The surface covered by this antibody Fv is a patch of short helices and loops on a GreA/GreB family elongation factor from an unclassified Bradyrhizobium. It combines aromatic and aliphatic side chains with exposed backbone and a few polar groups. Every structure and outcome here comes from prediction, and no binding has been measured in the laboratory.

Target sequence: MTDENNLEGVIRMGSRVTYRDDETGASREIVLVYPHEANIELNRVSVLTPVGAALIGLSPGQRIDFETPHKRTRGLTVLAVSE

Starting design: VH: QVQLQESGPGLVKPSETLSLTCTVSGGSISSGLVSWGWIRQPPGKGLEWIGSIHDSGSTSYNPSLKSRVTISVDTSKNQFSLKMNSMTAADTAVYYCARERFILITEGGRRMALAIVYWGQGTLVTVSS VL: QSALTQPPSVSGAPGQRVAISCTGSSANIGAGNYVHWYQQLPRTAPKLLIYGSSNRPSGVPDRFSGSQSGTSASLVITGLQPEDEADYFCQSYDFSLNALVFGTGTKVTVL

Structure prediction before any mutation:
Amino acid sequence: MTDENNLEGVIRMGSRVTYRDDETGASREIVLVYPHEANIELNRVSVLTPVGAALIGLSPGQRIDFETPHKRTRGLTVLAVSE
Amino acid sequence: QVQLQESGPGLVKPSETLSLTCTVSGGSISSGLVSWGWIRQPPGKGLEWIGSIHDSGSTSYNPSLKSRVTISVDTSKNQFSLKMNSMTAADTAVYYCARERFILITEGGRRMALAIVYWGQGTLVTVSS
Amino acid sequence: QSALTQPPSVSGAPGQRVAISCTGSSANIGAGNYVHWYQQLPRTAPKLLIYGSSNRPSGVPDRFSGSQSGTSASLVITGLQPEDEADYFCQSYDFSLNALVFGTGTKVTVL
Repeated sequence: MTDENNLEGVIRMGSRVTYRDDETGASREIVLVYPHEANIELNRVSVLTPVGAALIGLSPGQRIDFETPHKRTRGLTVLAVSE
Repeated sequence: QVQLQESGPGLVKPSETLSLTCTVSGGSISSGLVSWGWIRQPPGKGLEWIGSIHDSGSTSYNPSLKSRVTISVDTSKNQFSLKMNSMTAADTAVYYCARERFILITEGGRRMALAIVYWGQGTLVTVSS
Repeated sequence: QSALTQPPSVSGAPGQRVAISCTGSSANIGAGNYVHWYQQLPRTAPKLLIYGSSNRPSGVPDRFSGSQSGTSASLVITGLQPEDEADYFCQSYDFSLNALVFGTGTKVTVL
């Protein structure tokens, strides 16, 4: 586990992320947060959720599959990352 | 190996403030993807999470205790602390400090676990006049 | 007020299998949050026994195993040994409380 100064654009705690749901093509913008900071109305997504865990460590252009709570595999593609 | 040691008074008078310190050795308190927590256990009873402080300085607290708890960190001393106001006899317990860790588990759907990976030895705090 | 419920006690003879249930809700285990297990030997601090519902840290014997399904989790001890006599606590994260929550605790007695 590292907190070294990585290249700009790597998703970490506090990152603002725009991603695309690869099945629907819809985009969302969220902020990745610690669990107690979660707020769905402000698009603050906890790292403990499936989406949050999928995003951490990715950069723009990367995609990943993750499993939803009802056992479906979903894909997402990172479009933009900022702090 | 990371080790945790609680220190502070073993006796607190009712209505006063408990102040405990946890000294971390064998590792830096400023590590990523960890948080530092306090848990208590009344004699003969179960475990209750009090709260945690993340490496960002962000704190989270058990809602039942939030109004009277403050957790802070002193990186220069490699320590973190608990203050709990308005102590009563019901607060008599063994108090543990702990290292909590976010662990990415990729088997079965890629989810983050938040686990207590190291516990201090515990210190008994008695609230009595 | 515990969000996770465990049986107060279970017992078995040496060599037998015992299982400890941990029952939660849709806000914790049912939301897909992992369950961790801690072993607390008499007069000692708890120690991590199982994390991520089924993973053993280094040094934990393979007779300890865990699983999770629905709103519940289970810790199984096979080949029960006298030194397994202890209290066992499950733990998860509860999204509605925004809190780490522990189970009510189970005392394992070796007969």

Residues are numbered sequentially along each chain, without an antibody numbering scheme. Binder residues are marked VH or VL, and all others belong to the target. At the start, CDR-H2 meets Y34, H36 and E37, CDR-H3 spreads from Y34 across V47 to A54 and reaches I64, and CDR-L3 lies against P35, H36 and L48. Each variant is compared with its parent, the best design up to that point.

The first variant, VH A113V, ranks worse. The alanine in CDR-H3 has no stable contact with the target, and valine only grazes L48, while VL F95 loses its packing on that same leucine. The branched side chain may disturb a neighbour without offering much in return.

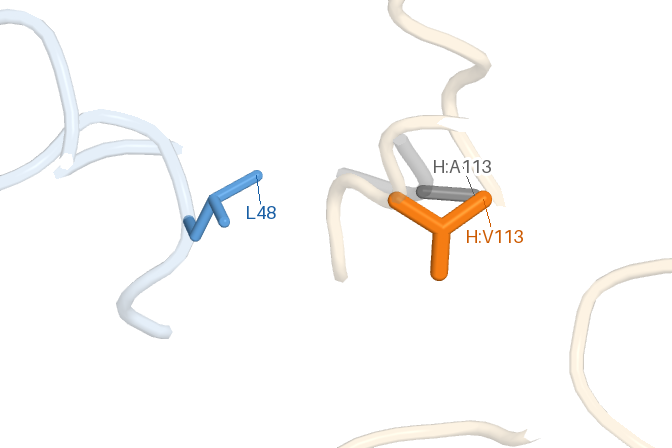
VH A113V near target L48, with the old side chain in gray, the new one in orange and target residues in blue. Here and below, any dashes link polar atoms that lie close in one sampled model; the text counts only contacts that most of the models share.

With VH H54G, in CDR-H2, predicted affinity decreases. Histidine rests against Y34, whereas glycine, having no side chain, hardly reaches it. VH D55 gains a backbone hydrogen bond to Y34, but this apparently cannot replace the ring.

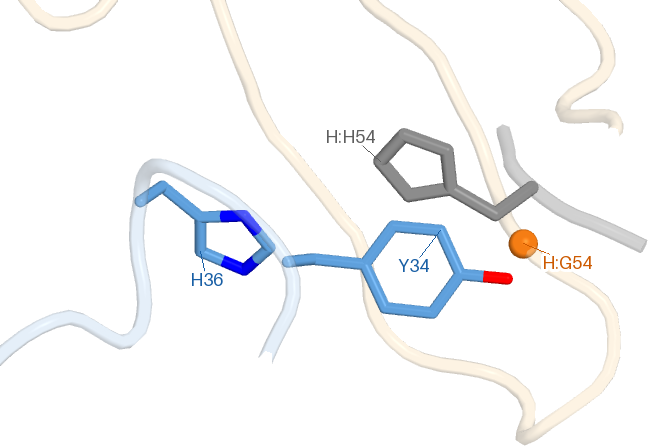
VH H54G with target Y34 and H36.

VL Y93R ranks far worse. This CDR-L3 tyrosine packs against P35 and L48, and with arginine the complex can no longer be modelled with confidence. A flexible, charged side chain is probably a poor partner for those nonpolar residues.

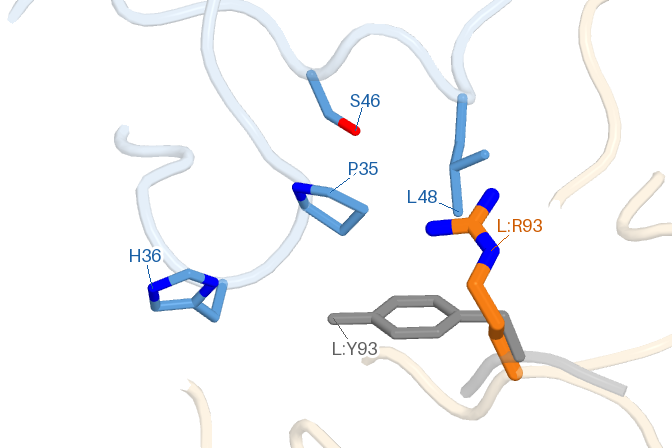
VL Y93R laid onto the parent's pose, with target P35, H36, S46 and L48.

The predicted effect of VH R111L is strongly negative. The CDR-H3 arginine hydrogen-bonds to the backbone of L48 and lies along T49 and P50. The leucine variant has no reliable placement, plausibly because a shorter, purely hydrocarbon side chain cannot combine that reach with polar contact.

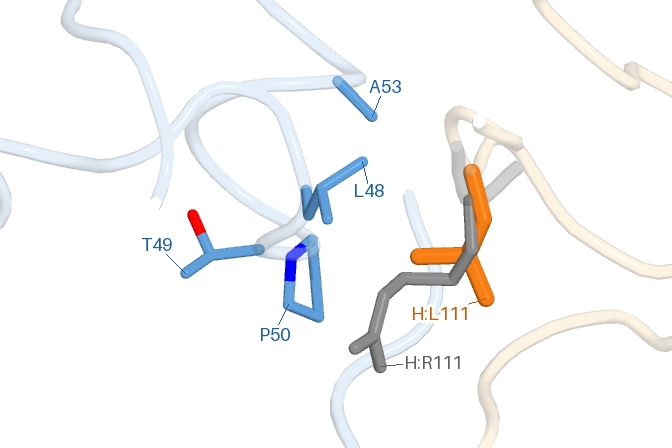
VH R111L with target L48, T49, P50 and A53.

VL Y93F ranks about level with the parent, which is retained. Phenylalanine covers P35 and L48 as tyrosine does. Elsewhere, VH L33 gains packing on I56 and VH S56 on Y34, while VH S58 loses its hydrogen bond to H36. Set beside the arginine result, this suggests that the ring matters and its hydroxyl is dispensable.

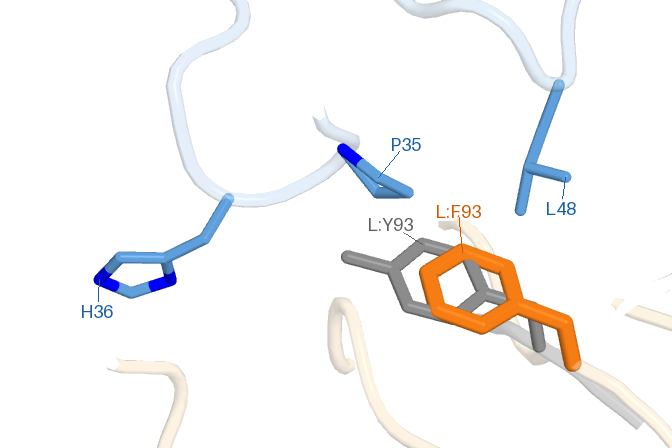
VL Y93F with target P35, H36 and L48.

For VH L104Y, predicted affinity decreases. The leucine, in CDR-H3, only brushes A53, yet tyrosine leaves the binding pose uncertain. So slight a contact does not explain the result, though the larger ring may not fit the loop.

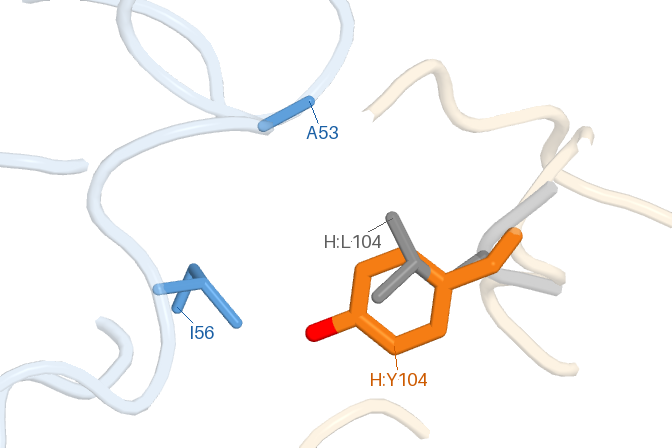
VH L104Y with target A53 and I56.

VH G108P + VH R111Y ranks lower. In the parent's CDR-H3, the glycine skims E67 and the arginine bonds to the L48 backbone, and the variant yields no dependable pose. Proline restricts backbone shape while tyrosine replaces a charged group, so either swap could be responsible.

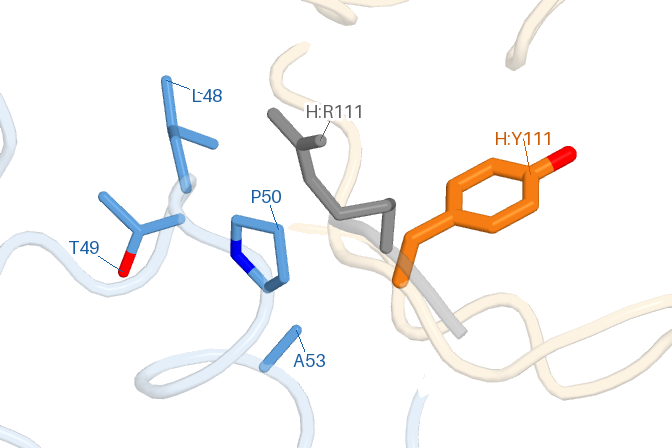
VH R111Y, one swap of the pair, with target L48, T49, P50 and A53.

VH S58Y + VH R111K ranks far lower. The small CDR-H2 serine hydrogen-bonds to H36 and E37, where tyrosine may be too bulky. Lysine keeps the arginine's charge but lacks its flat guanidinium group. The resulting pose is unreliable, and the blame cannot be divided between the swaps.

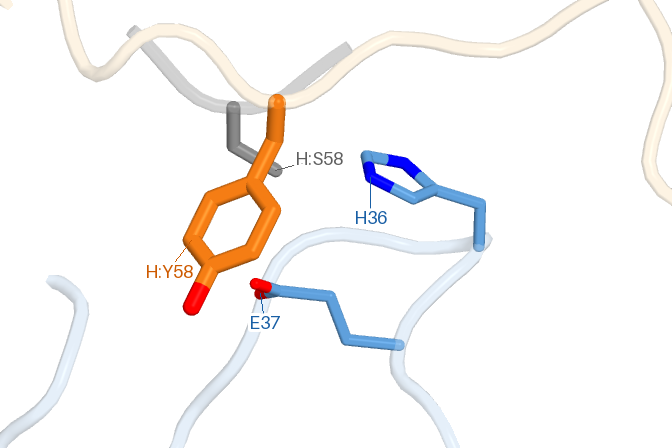
VH S58Y, one swap of the pair, with target H36 and E37.

With VH S60A + VH L114Y, predicted affinity increases. Alanine in CDR-H2 packs on H36 as serine does. In CDR-H3, leucine just reaches L48, and tyrosine lightly touches both L48 and P35. New hydrogen bonds join VH H54 to H36 and VH R110 to the A54 backbone. The benefit may come from a subtle settling of the loops, but neither swap can be credited alone. Both are carried forward in the new parent.

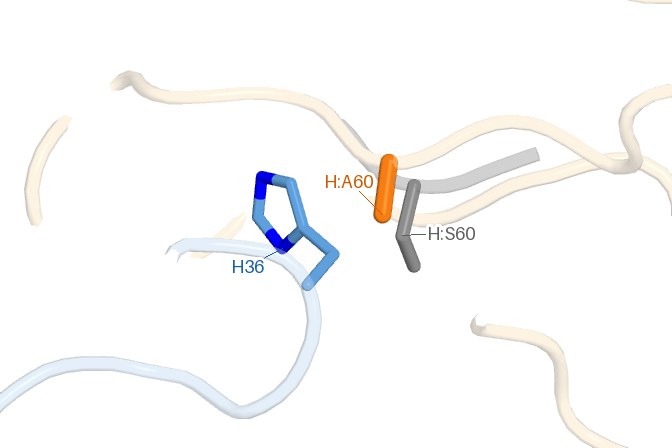
VH S60A, one swap of the pair, with target H36.

VH G32R ranks better and is carried forward. The CDR-H1 glycine has no lasting target contact, whereas arginine reaches out to pack on E4, near the target's N-terminus. Opposite charges may help, although the modelled contact is packing and no salt bridge is seen. The gain comes despite the loss of the hydrogen bonds just acquired by VH H54 and VH R110.

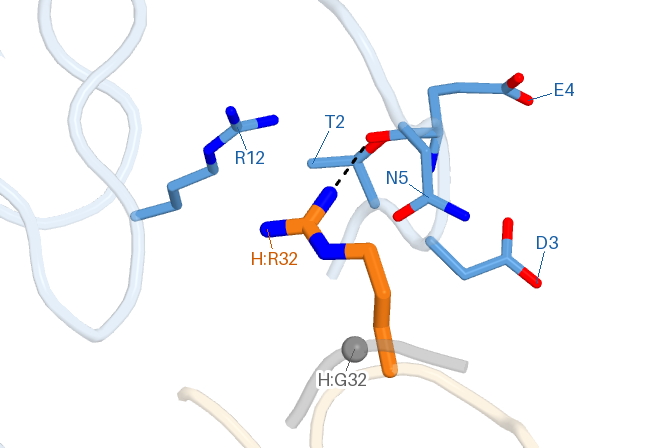
VH G32R with target T2, D3, E4, N5 and R12.

The predicted effect of VH R111Y on its own is negative. Arginine's bond to the L48 backbone and its packing on T49 and P50 give way to a glancing contact with A53. VH R110 regains its bond to the A54 backbone, apparently without making up the difference. Tyrosine thus carries a cost even without the earlier proline swap.

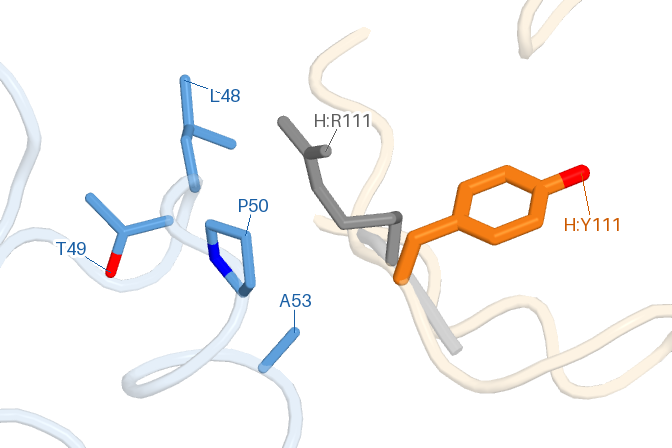
VH R111Y with target L48, T49, P50 and A53.

For VH H54K + VH D55W, predicted affinity decreases sharply. Both original residues engage Y34, histidine by packing and aspartate by a hydrogen bond, and the variant cannot be placed confidently. Losing the ring, introducing a bulky tryptophan, or both could account for this.

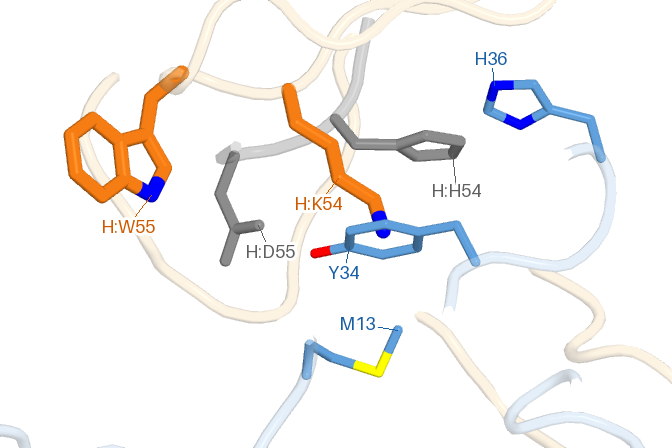
VH H54K + VH D55W laid onto the parent's pose, with target M13, Y34 and H36.

VH H54F ranks higher and becomes the parent. Histidine packs on Y34, while phenylalanine packs on both Y34 and H36, and VH D55 now also rests against Y34. A slightly larger, less polar ring seems to fill the space by these target rings better, which fits the poorer results with glycine and with the lysine-containing pair.

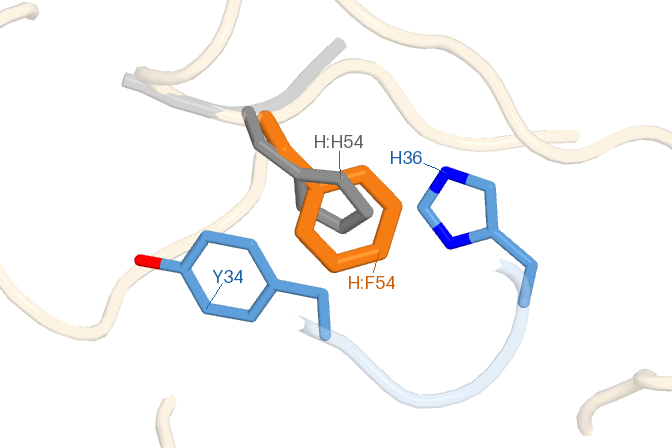
VH H54F with target Y34 and H36.

VH L33M + VH S58P ranks worse. Methionine in CDR-H1 preserves the leucine's packing on M13 and I56. Proline, however, trades the serine's hydrogen bonds to H36 and E37 for faint contact, while VH R110 gains a bond to the A54 backbone. The missing hydroxyl is the likelier cause, though neither swap is tested separately.

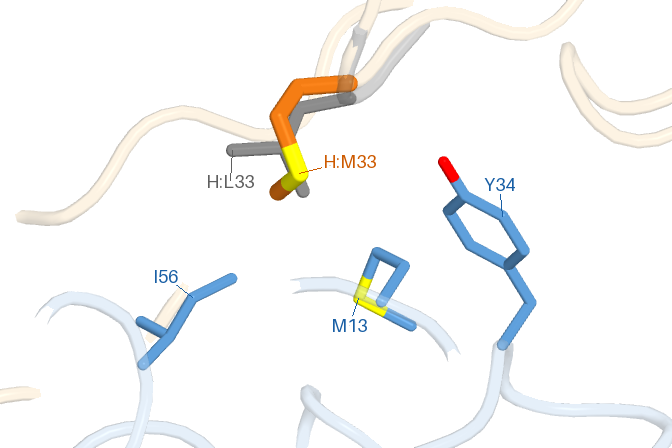
VH L33M, one swap of the pair, with target M13, Y34 and I56.

VH A113V, repeated on the current parent, leaves predicted affinity essentially unchanged and is not adopted. Valine again grazes L48 where alanine has no stable contact. VH R110 gains a bond to the I56 backbone and VH Y114 packs on L48, but VH R111 loses its L48 backbone bond and its packing on P50. These changes may cancel, showing how a swap's effect can depend on its background.

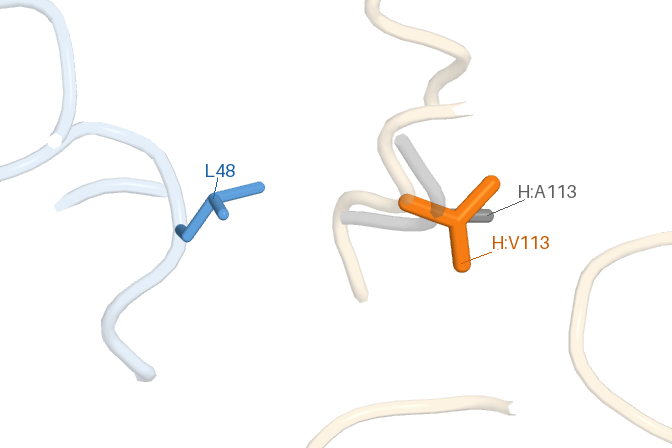
VH A113V with target L48.

The predicted effect of VH L33K + VH F102Q is strongly negative. The leucine covers M13 and I56, and the CDR-H3 phenylalanine spans Y34, P35, V47 and L48. With both replaced, no trustworthy pose emerges. Putting polar groups against these largely nonpolar surfaces is the likely problem, although each swap's share is unknown.

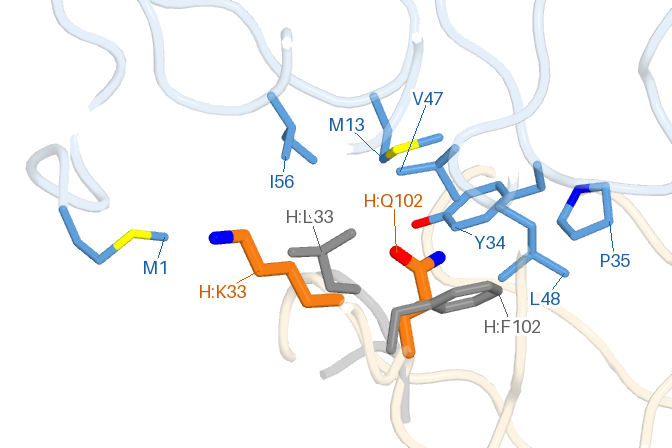
VH L33K + VH F102Q laid onto the parent's pose, with target M1, M13, Y34, P35, V47, L48 and I56.

The best design overall carries VH G32R + VH H54F + VH S60A + VH L114Y. It ranks far better than the starting design, and its interface is predicted with confidence.

Final design: VH: QVQLQESGPGLVKPSETLSLTCTVSGGSISSRLVSWGWIRQPPGKGLEWIGSIFDSGSTAYNPSLKSRVTISVDTSKNQFSLKMNSMTAADTAVYYCARERFILITEGGRRMAYAIVYWGQGTLVTVSS VL: QSALTQPPSVSGAPGQRVAISCTGSSANIGAGNYVHWYQQLPRTAPKLLIYGSSNRPSGVPDRFSGSQSGTSASLVITGLQPEDEADYFCQSYDFSLNALVFGTGTKVTVL

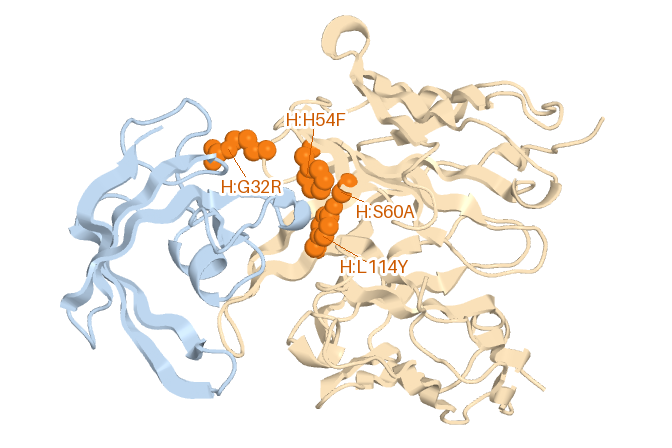
The whole final complex, with the target in pale blue, the binder in pale orange and the side chains that differ from the start as orange spheres.

For this target, the predictions favor aromatic and aliphatic cover over Y34, P35, V47 and L48. VH F102 spans that patch, VH M112 and VL F95 add packing, and VL position 93 accepts tyrosine or phenylalanine. Phenylalanine is the best residue tried at VH position 54, against Y34 and H36, while VH L33 supplies nonpolar contact with M13 and I56.

Around this core, the models favor well-placed polar groups: VH D55 bonding to Y34, VH S56 to E37, and VH S58 to H36 and E37. VH R110 and VH R111 bond to the backbone of A53 and L48 respectively, and every variant that replaces VH R111 ranks lower. VH A60 and VH Y114 are supported only as a pair. Arginine is favored over glycine at VH position 32, but the reason is uncertain, since in the final model it packs against the like-charged R12 instead of E4.

The predictions argue against putting charged or polar side chains on the nonpolar patches, removing the ring at VH position 54, and giving up VH R111 or, less certainly, the hydroxyl of VH S58. They also give no encouragement to added bulk at VH positions 104 and 113.